Redesigning a minibinder for a DksA C4-type domain protein

The target is a DksA C4-type domain-containing protein from Methylobacteriaceae. The binding site spans an acidic helix, the strands beside it and nearby loops, and it faces mainly the second and third helices of a 92-residue minibinder.

Target sequence: MPEDWKDELRQRYAWAARTPLAVGEGWRALLADTFERLDAAIRSVPADANGMAFQCHDVKEKYGTLRIEMVPYVEEVEAICLDAENRSETVCDVCGSTGRVREGAWVMVRCDAHAKGLGA

Starting binder: NNAEEVIEAMEEAIEKMIEILEENGDEDNLSEEEQKEFAGDFRIILRNLRKIADYPKYTKLRRLFRMFLREVDSDSPSLEKLKELLREVESV

Backbone model:
């Protein structure tokens, strides 16, 4: 329940070992699925011309949606990030049930139940 | 055709985002209403990128739009870089 799942992702994927995961628990399943897909893609793609291995630079919420930055930029890897970012528009960031973008004082993705919660 | 409409919507969203940044200097100065508009324009681009993801003929455009979104998400977006990306989009 605490941040254990974030630590598990960092331990499981060397390319995310130091990545901030500044997101709510509602995106746990989305991130786990996305990281598994990223790992598969990374294993099939050579390192960039400078010899740098893939690293996840950041995972955050901005203006309601998930943002994932992988470096270096590779189209196959970026397509996976883009898919996750699009999917996050309908996943409540508190509980993971179906939600939608809410535009109160702040932009966020919430289901009906969590759109009215304190501290949402 | 549907793809042309999708691309036009993304170009318009880029133009609006650039205009908002020009008027305010940076994202930190946006009013609540300007933030909602900026966020909405971002989402228009994000959603429409998905609609052209499977079309090889738009590979260059997809890359340019994605580079635009990444620059917007950076710690210190460069208005000059964003305008350069718009010019490249318009030239494709």
């Amino acid at each position: 329940m605490p941040e254990d799942w974030k630590d598990e992702l960092r331990q499981r994927y060397a390319w995310a070992a130091r990545t901030p995961l500044a997101v709510g628990e509602g995106w746990r399943a989305l991130l786990a699925d996305t990281f598994e897909r990223l790992d598969a893609a990374i294993r099939s793609v050579p390192a960039d011309a400078n010899g740098m291995a893939f690293q996840c630079h950041d995972v955050k919420e901005k203006y309601g949606t998930l943002r994932i930055e992988m470096v270096p930029y590779v189209e196959e890897v970026e397509a996976i990030c883009l898919d996750a970012e699009n999917r996050s528009e309908t996943v409540c960031d508190v509980c993971g049930s179906t939600g939608r973008v809410r535009e109160g004082a702040w932009v966020m993705v919430r289901c009906d139940a969590h759109a009215k919660g304190l501290g949402a | 055709n549907n793809a042309e409409e999708v691309i036009e919507a993304m170009e318009e969203a880029i133009e609006k985002m650039i205009e908002i940044l020009e008027e305010n200097g940076d994202e930190d100065n946006l009013s609540e209403e300007e933030q909602k508009e900026f966020a909405g324009d971002f989402r228009i681009i994000l959603r429409n990128l998905r609609k052209i993801a499977d079309y090889p003929k738009y590979t260059k455009l997809r890359r340019l739009f994605r580079m635009f979104l990444r620059e917007v998400d950076s710690d210190s977006p460069s208005l000059e870089k964003l305008k350069e990306l718009l010019r490249e989009v318009e030239s494709v």

Every structure and binding change here is a computational prediction, not an observation. Each trial changes the parent sequence, meaning the best binder up to that point.

1. Q: If we swap in A39E/L46V, does the binder hold the target any differently? A: Yes, its predicted hold is far weaker. In the parent's second helix, Ala39 rests against target Tyr63, while Leu46 contacts target Leu82, Glu85 and Asn86. The variant has no reliable pose, so a charge crowding the ring and a shortened hydrophobic side chain both remain suspects.

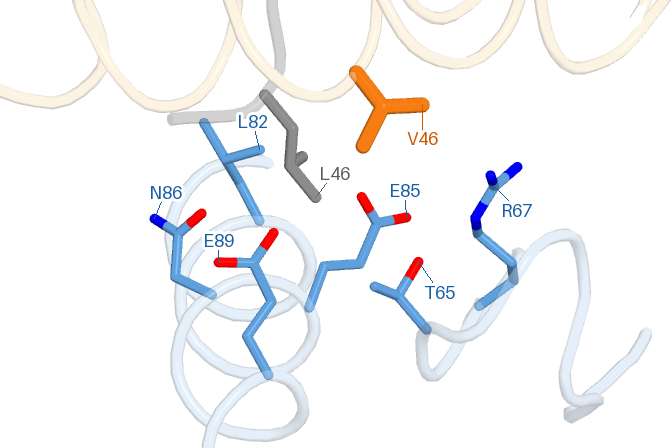
L46V near target Leu82, Glu85 and Asn86, with the old side chain gray, the new one orange and target residues blue. The close-ups each come from a single predicted structure, whose polar contacts are dashed; the description keeps to bonds found in a majority of the models.

2. Q: Is F42P/R63N a stronger binder than the parent sequence? A: No, it is predicted to be weaker. Binder Phe42 normally lies against target Arg67, and Arg63, in the third helix, against target Tyr73. Proline may disrupt the second helix, but the variant's placement is too uncertain to tell.

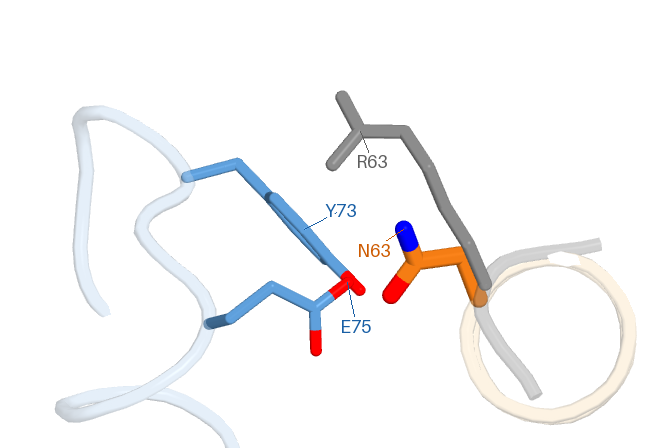
R63N laid onto the parent's pose, near target Tyr73 and Glu75.

3. Q: Does G40R strengthen or weaken the complex? A: It greatly strengthens the modelled complex. Binder Gly40 has no lasting contact, whereas arginine forms a salt bridge with target Glu103. That charge pair probably helps, and replacing glycine may also steady the second helix. G40R joins the parent sequence.

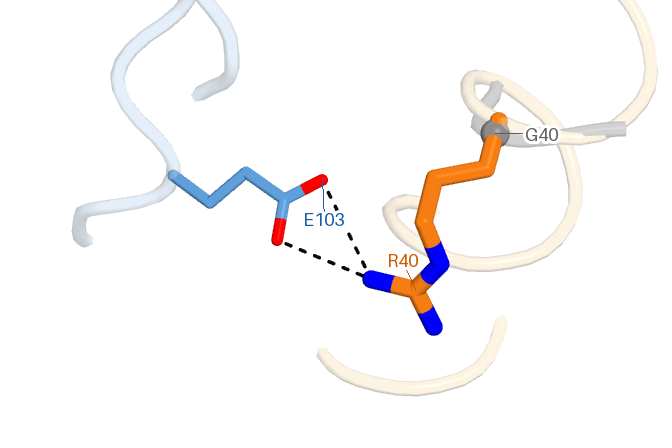
G40R beside target Glu103.

4. Q: Suppose R47K were present. Would the binder be poorer? A: Yes, much poorer in the prediction. Binder Arg47 lies against target Glu89 and forms a salt bridge with it, while lysine only grazes Glu89 and Asn86. Positive charge alone seems insufficient without arginine's reach and broad tip.

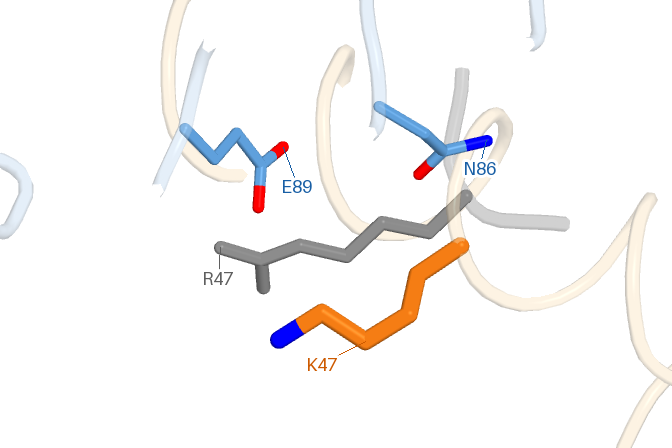
R47K near target Asn86 and Glu89.

5. Q: Should E32D/R70L be avoided? A: Yes, predicted binding drops sharply. Binder Glu32 only brushes target Ala105, and aspartate has no stable contact. In the third helix, Arg70 bridges to target Glu78 and hydrogen-bonds to the target's Ile68 backbone. Leucine trades both for contact with target Tyr73, the likelier cause, though neither change is tested alone.

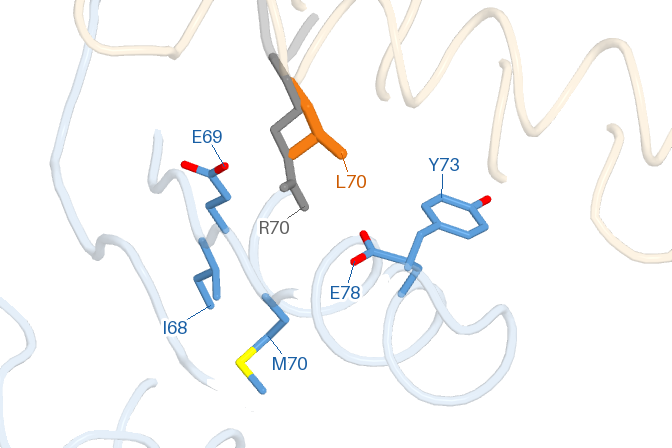
R70L among target Ile68, Tyr73 and Glu78.

6. Q: Is complex formation favoured or disfavoured by R70K/D73A? A: Favoured, by the model's estimate. Binder Lys70 keeps the salt bridge to target Glu78 and moves its hydrogen bond to the target's Met70 backbone. Ala73 gives up aspartate's bridge to target Arg67 but keeps a backbone bond to target Lys60. Binder Phe42 and Arg43 gain contacts with target Tyr63, suggesting a better seating. Both changes carry forward, their shares unknown.

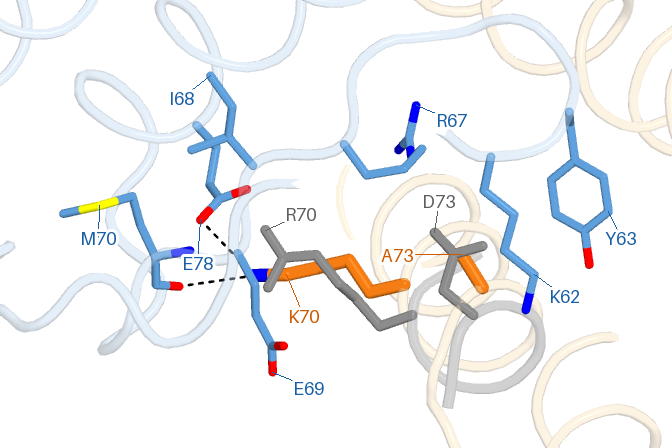
R70K/D73A near target Arg67, Met70 and Glu78.

7. Q: With F38M/F42K swapped in, does the binder's hold change? A: Yes, the model has it losing much of its hold. Both binder phenylalanines touch target Tyr63, and Phe42 also meets target Arg67. Neither replacement keeps a contact, and the binder adopts another pose, suggesting that these rings help position it.

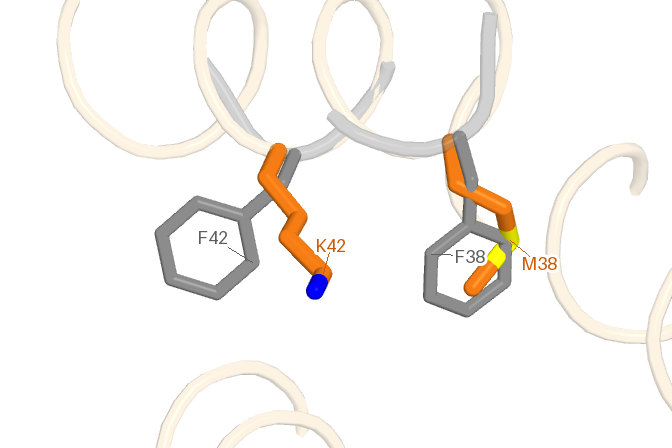
F38M/F42K, with the old binder laid onto the new pose and no target residue close enough to draw.

8. Q: Is Q35Y/K70Y a stronger binder than the parent sequence? A: No, the two are predicted to be about equal. Binder Gln35 has no regular partner, whereas tyrosine nestles against target Tyr63 and Val107. Binder Tyr70 replaces the salt bridge to target Glu78 with a hydrogen bond and packing. A gain may be offsetting a loss, and the parent stays.

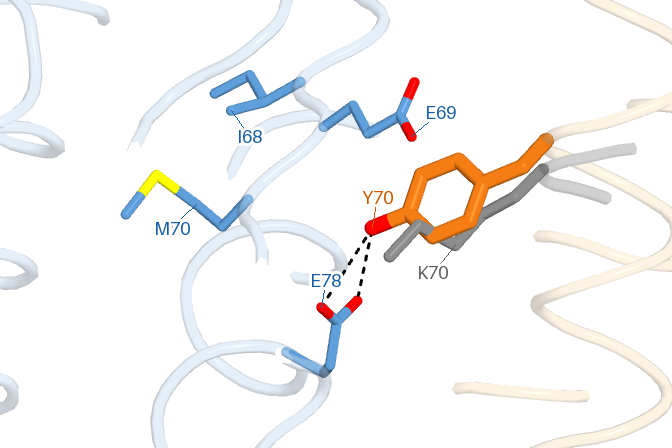
K70Y near target Glu69 and Glu78.

9. Q: Does R50E/R62H strengthen or weaken the complex? A: It weakens the predicted complex severely. Binder Arg50 pairs with target Asp83, and Arg62 with target Glu75. Glutamate now puts like charges together, while histidine loses contact. Both changes plausibly suit this acidic helix poorly.

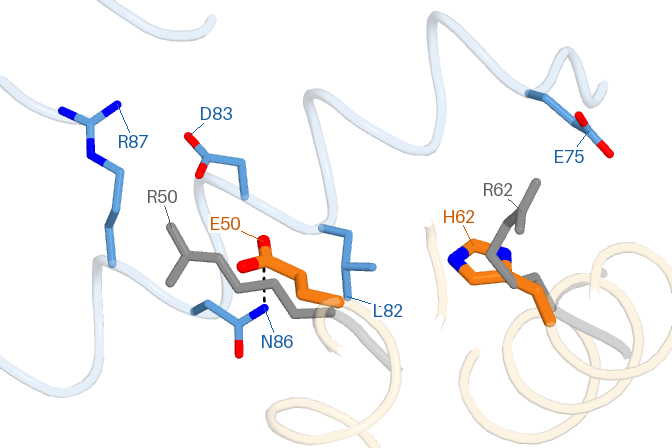
R50E/R62H near target Glu75 and Asp83.

10. Q: Would L46I/K70F make the binder poorer? A: Yes, far poorer as modelled. Isoleucine, branched close to the backbone, loses binder Leu46's contacts with target Leu82 and Glu85. Binder Phe70 touches target Glu69 but has no polar group for target Glu78. Either loss could explain the drop.

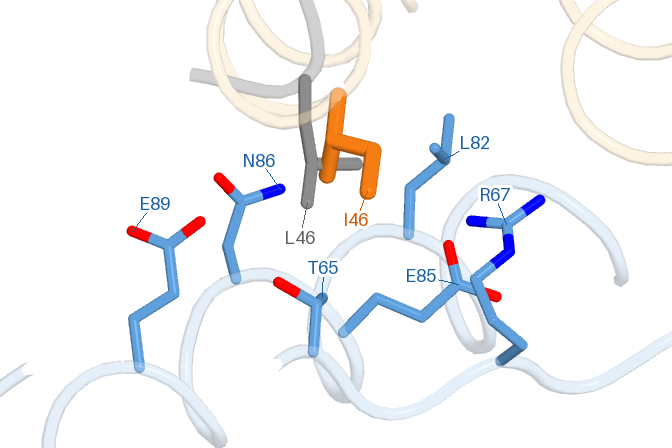
L46I near target Thr65, Leu82 and Glu85.

11. Q: Should F42K on its own be avoided? A: Yes, computed binding falls steeply. Lysine loses binder Phe42's contacts with target Tyr63 and Arg67, and the pose changes again. This change therefore does damage without F38M, perhaps by replacing a flat ring with a positive charge next to the target's arginine.

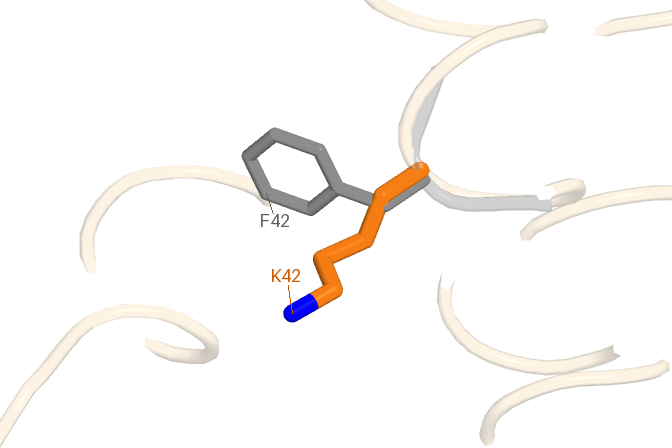
F42K, with the old binder laid onto the new pose and no target residue within drawing range.

12. Q: Is complex formation favoured or disfavoured by E27D/R63Q? A: Strongly disfavoured in the model. In a binder loop, Asp27 keeps the hydrogen bond to target Tyr63 and gains a bridge to target Lys62, but stops packing on the ring. Binder Gln63 still touches target Tyr73. Binder Arg43 and Leu46 lose some contacts, yet these shifts do not clearly explain so large a drop.

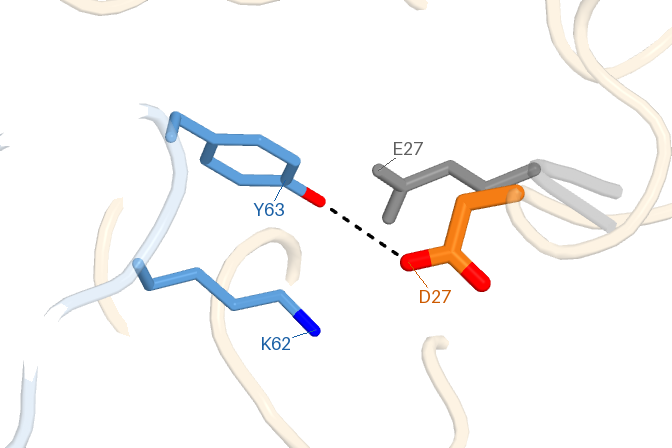
E27D beside target Lys62 and Tyr63.

13. Q: If we swap in K36F, does the binder hold on differently? A: Yes, it is expected to hold less well. Binder Lys36, in the second helix, hydrogen-bonds to the backbone of target Glu103 and Gly104. Phenylalanine instead packs against target Glu103, Trp106 and Val107, and binder Arg43 loses its bridge to Glu103. The added packing apparently cannot repay the polar losses.

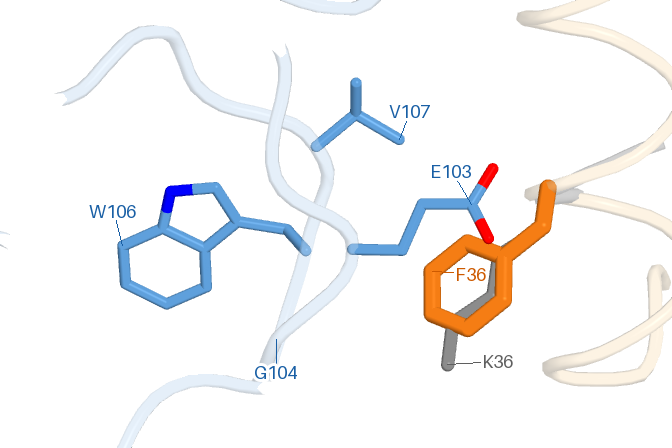
K36F near target Glu103, Gly104, Trp106 and Val107.

14. Q: Is R47N/D75W a stronger binder than the parent sequence? A: No, it is predicted to be far weaker. The changes remove the groups that pair binder Arg47 with target Glu89 and binder Asp75, in a loop, with target Lys60. No trustworthy pose emerges. R47K makes position 47 a suspect, but the bulky tryptophan may contribute.

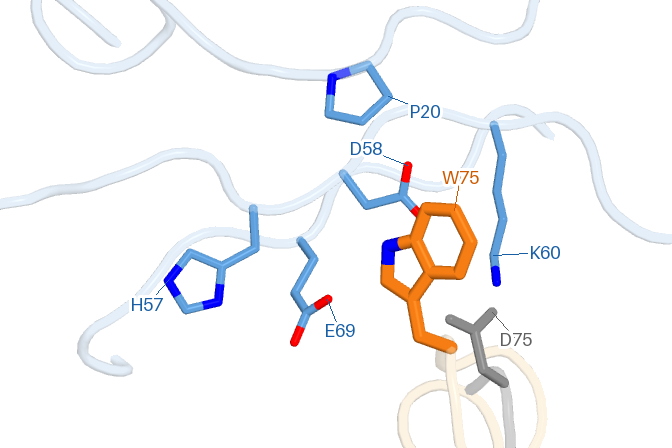
D75W near target Asp58 and Lys60.

15. Q: Does R40Q strengthen or weaken the complex? A: It weakens the computed complex. Binder Gln40 still touches target Glu103, but a hydrogen bond replaces the salt bridge. Since glutamine also suits helices, this suggests that arginine's charge matters.

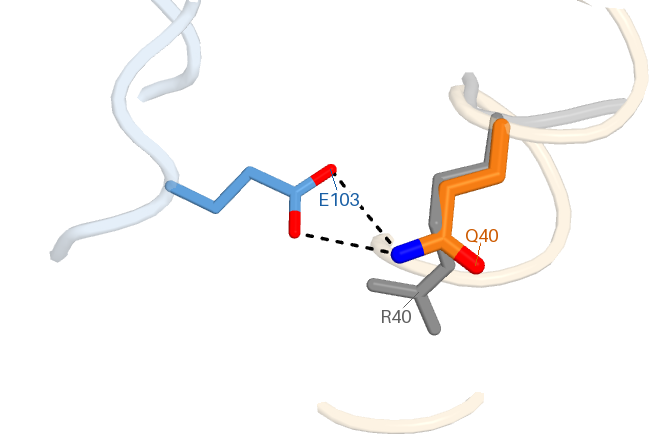
R40Q beside target Glu103.

16. Q: Suppose Q35Y/L49A were present. Would the binder be poorer? A: No, it is predicted to be better. Binder Tyr35 again adds packing against target Tyr63 and Val107, this time with Lys70 retained. Binder Ala49 still touches target Leu82, as leucine did. The new ring contact is a plausible source of the gain, though neither change is isolated. Both join the parent sequence.

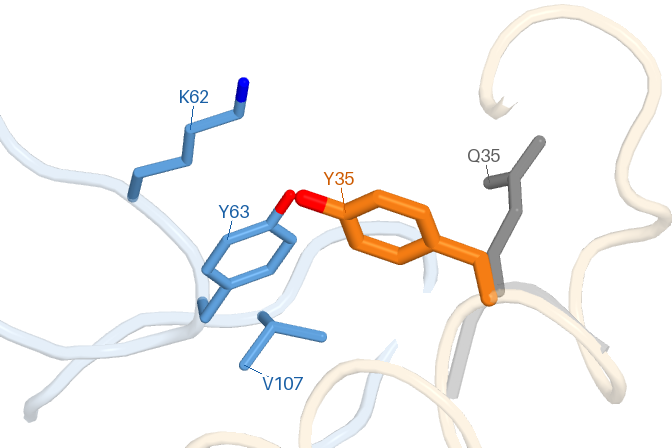
Q35Y near target Tyr63 and Val107.

17. Q: Should A39I be avoided? A: Yes, predicted binding drops. Isoleucine keeps binder Ala39's contact with target Tyr63 and reaches target Val107. However, binder Tyr35 loses Val107, and binder Arg43 loses its bond to the Tyr63 backbone. The larger side chain seems to crowd its neighbours.

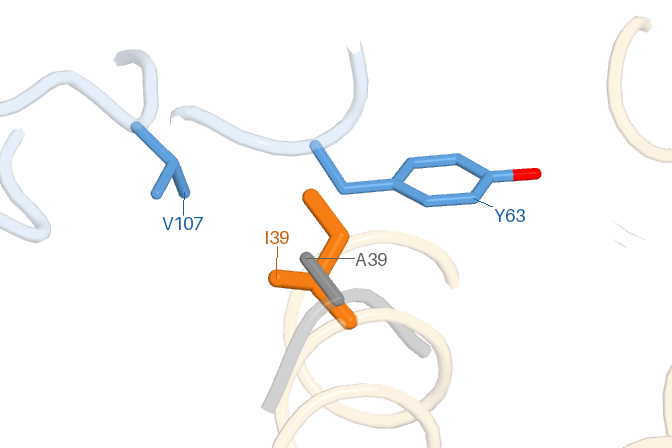
A39I beside target Tyr63 and Val107.

The best design carries Q35Y/G40R/L49A/R70K/D73A. It is predicted to bind far better than the starting binder, with a confidently modelled interface.

Final binder: NNAEEVIEAMEEAIEKMIEILEENGDEDNLSEEEYKEFARDFRIILRNARKIADYPKYTKLRRLFRMFLKEVASDSPSLEKLKELLREVESV

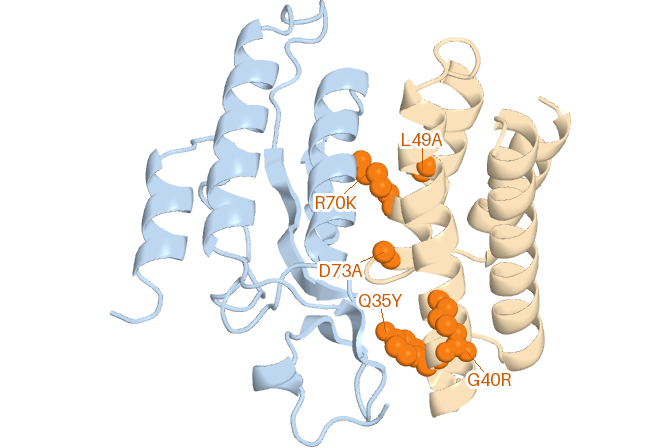
The final complex, with the target pale blue, the binder pale orange and side chains that differ from the start as orange spheres.

So what does this target want? The predictions favour positive side chains facing its acidic residues: binder Arg40 and Arg43 at target Glu103, Arg47 at Glu89, Arg50 at Asp83, Arg62 at Glu75, and Arg66 and Lys70 at Glu78. The evidence is most direct at binder positions 40 and 47. Binder Lys36 supplies hydrogen bonds to the target's backbone.

Around target Tyr63, the predictions favour aromatic rings at binder positions 35, 38 and 42, with a small alanine at 39. Binder Leu46 is worth keeping against target Leu82, although its replacements are only tested in pairs, while alanine suffices at 49 and 73.

They disfavour lysine at binder positions 42 and 47, phenylalanine at 36 and extra bulk at 39. Less certainly, they also argue against a negative charge at 50 and a purely hydrophobic side chain at 70.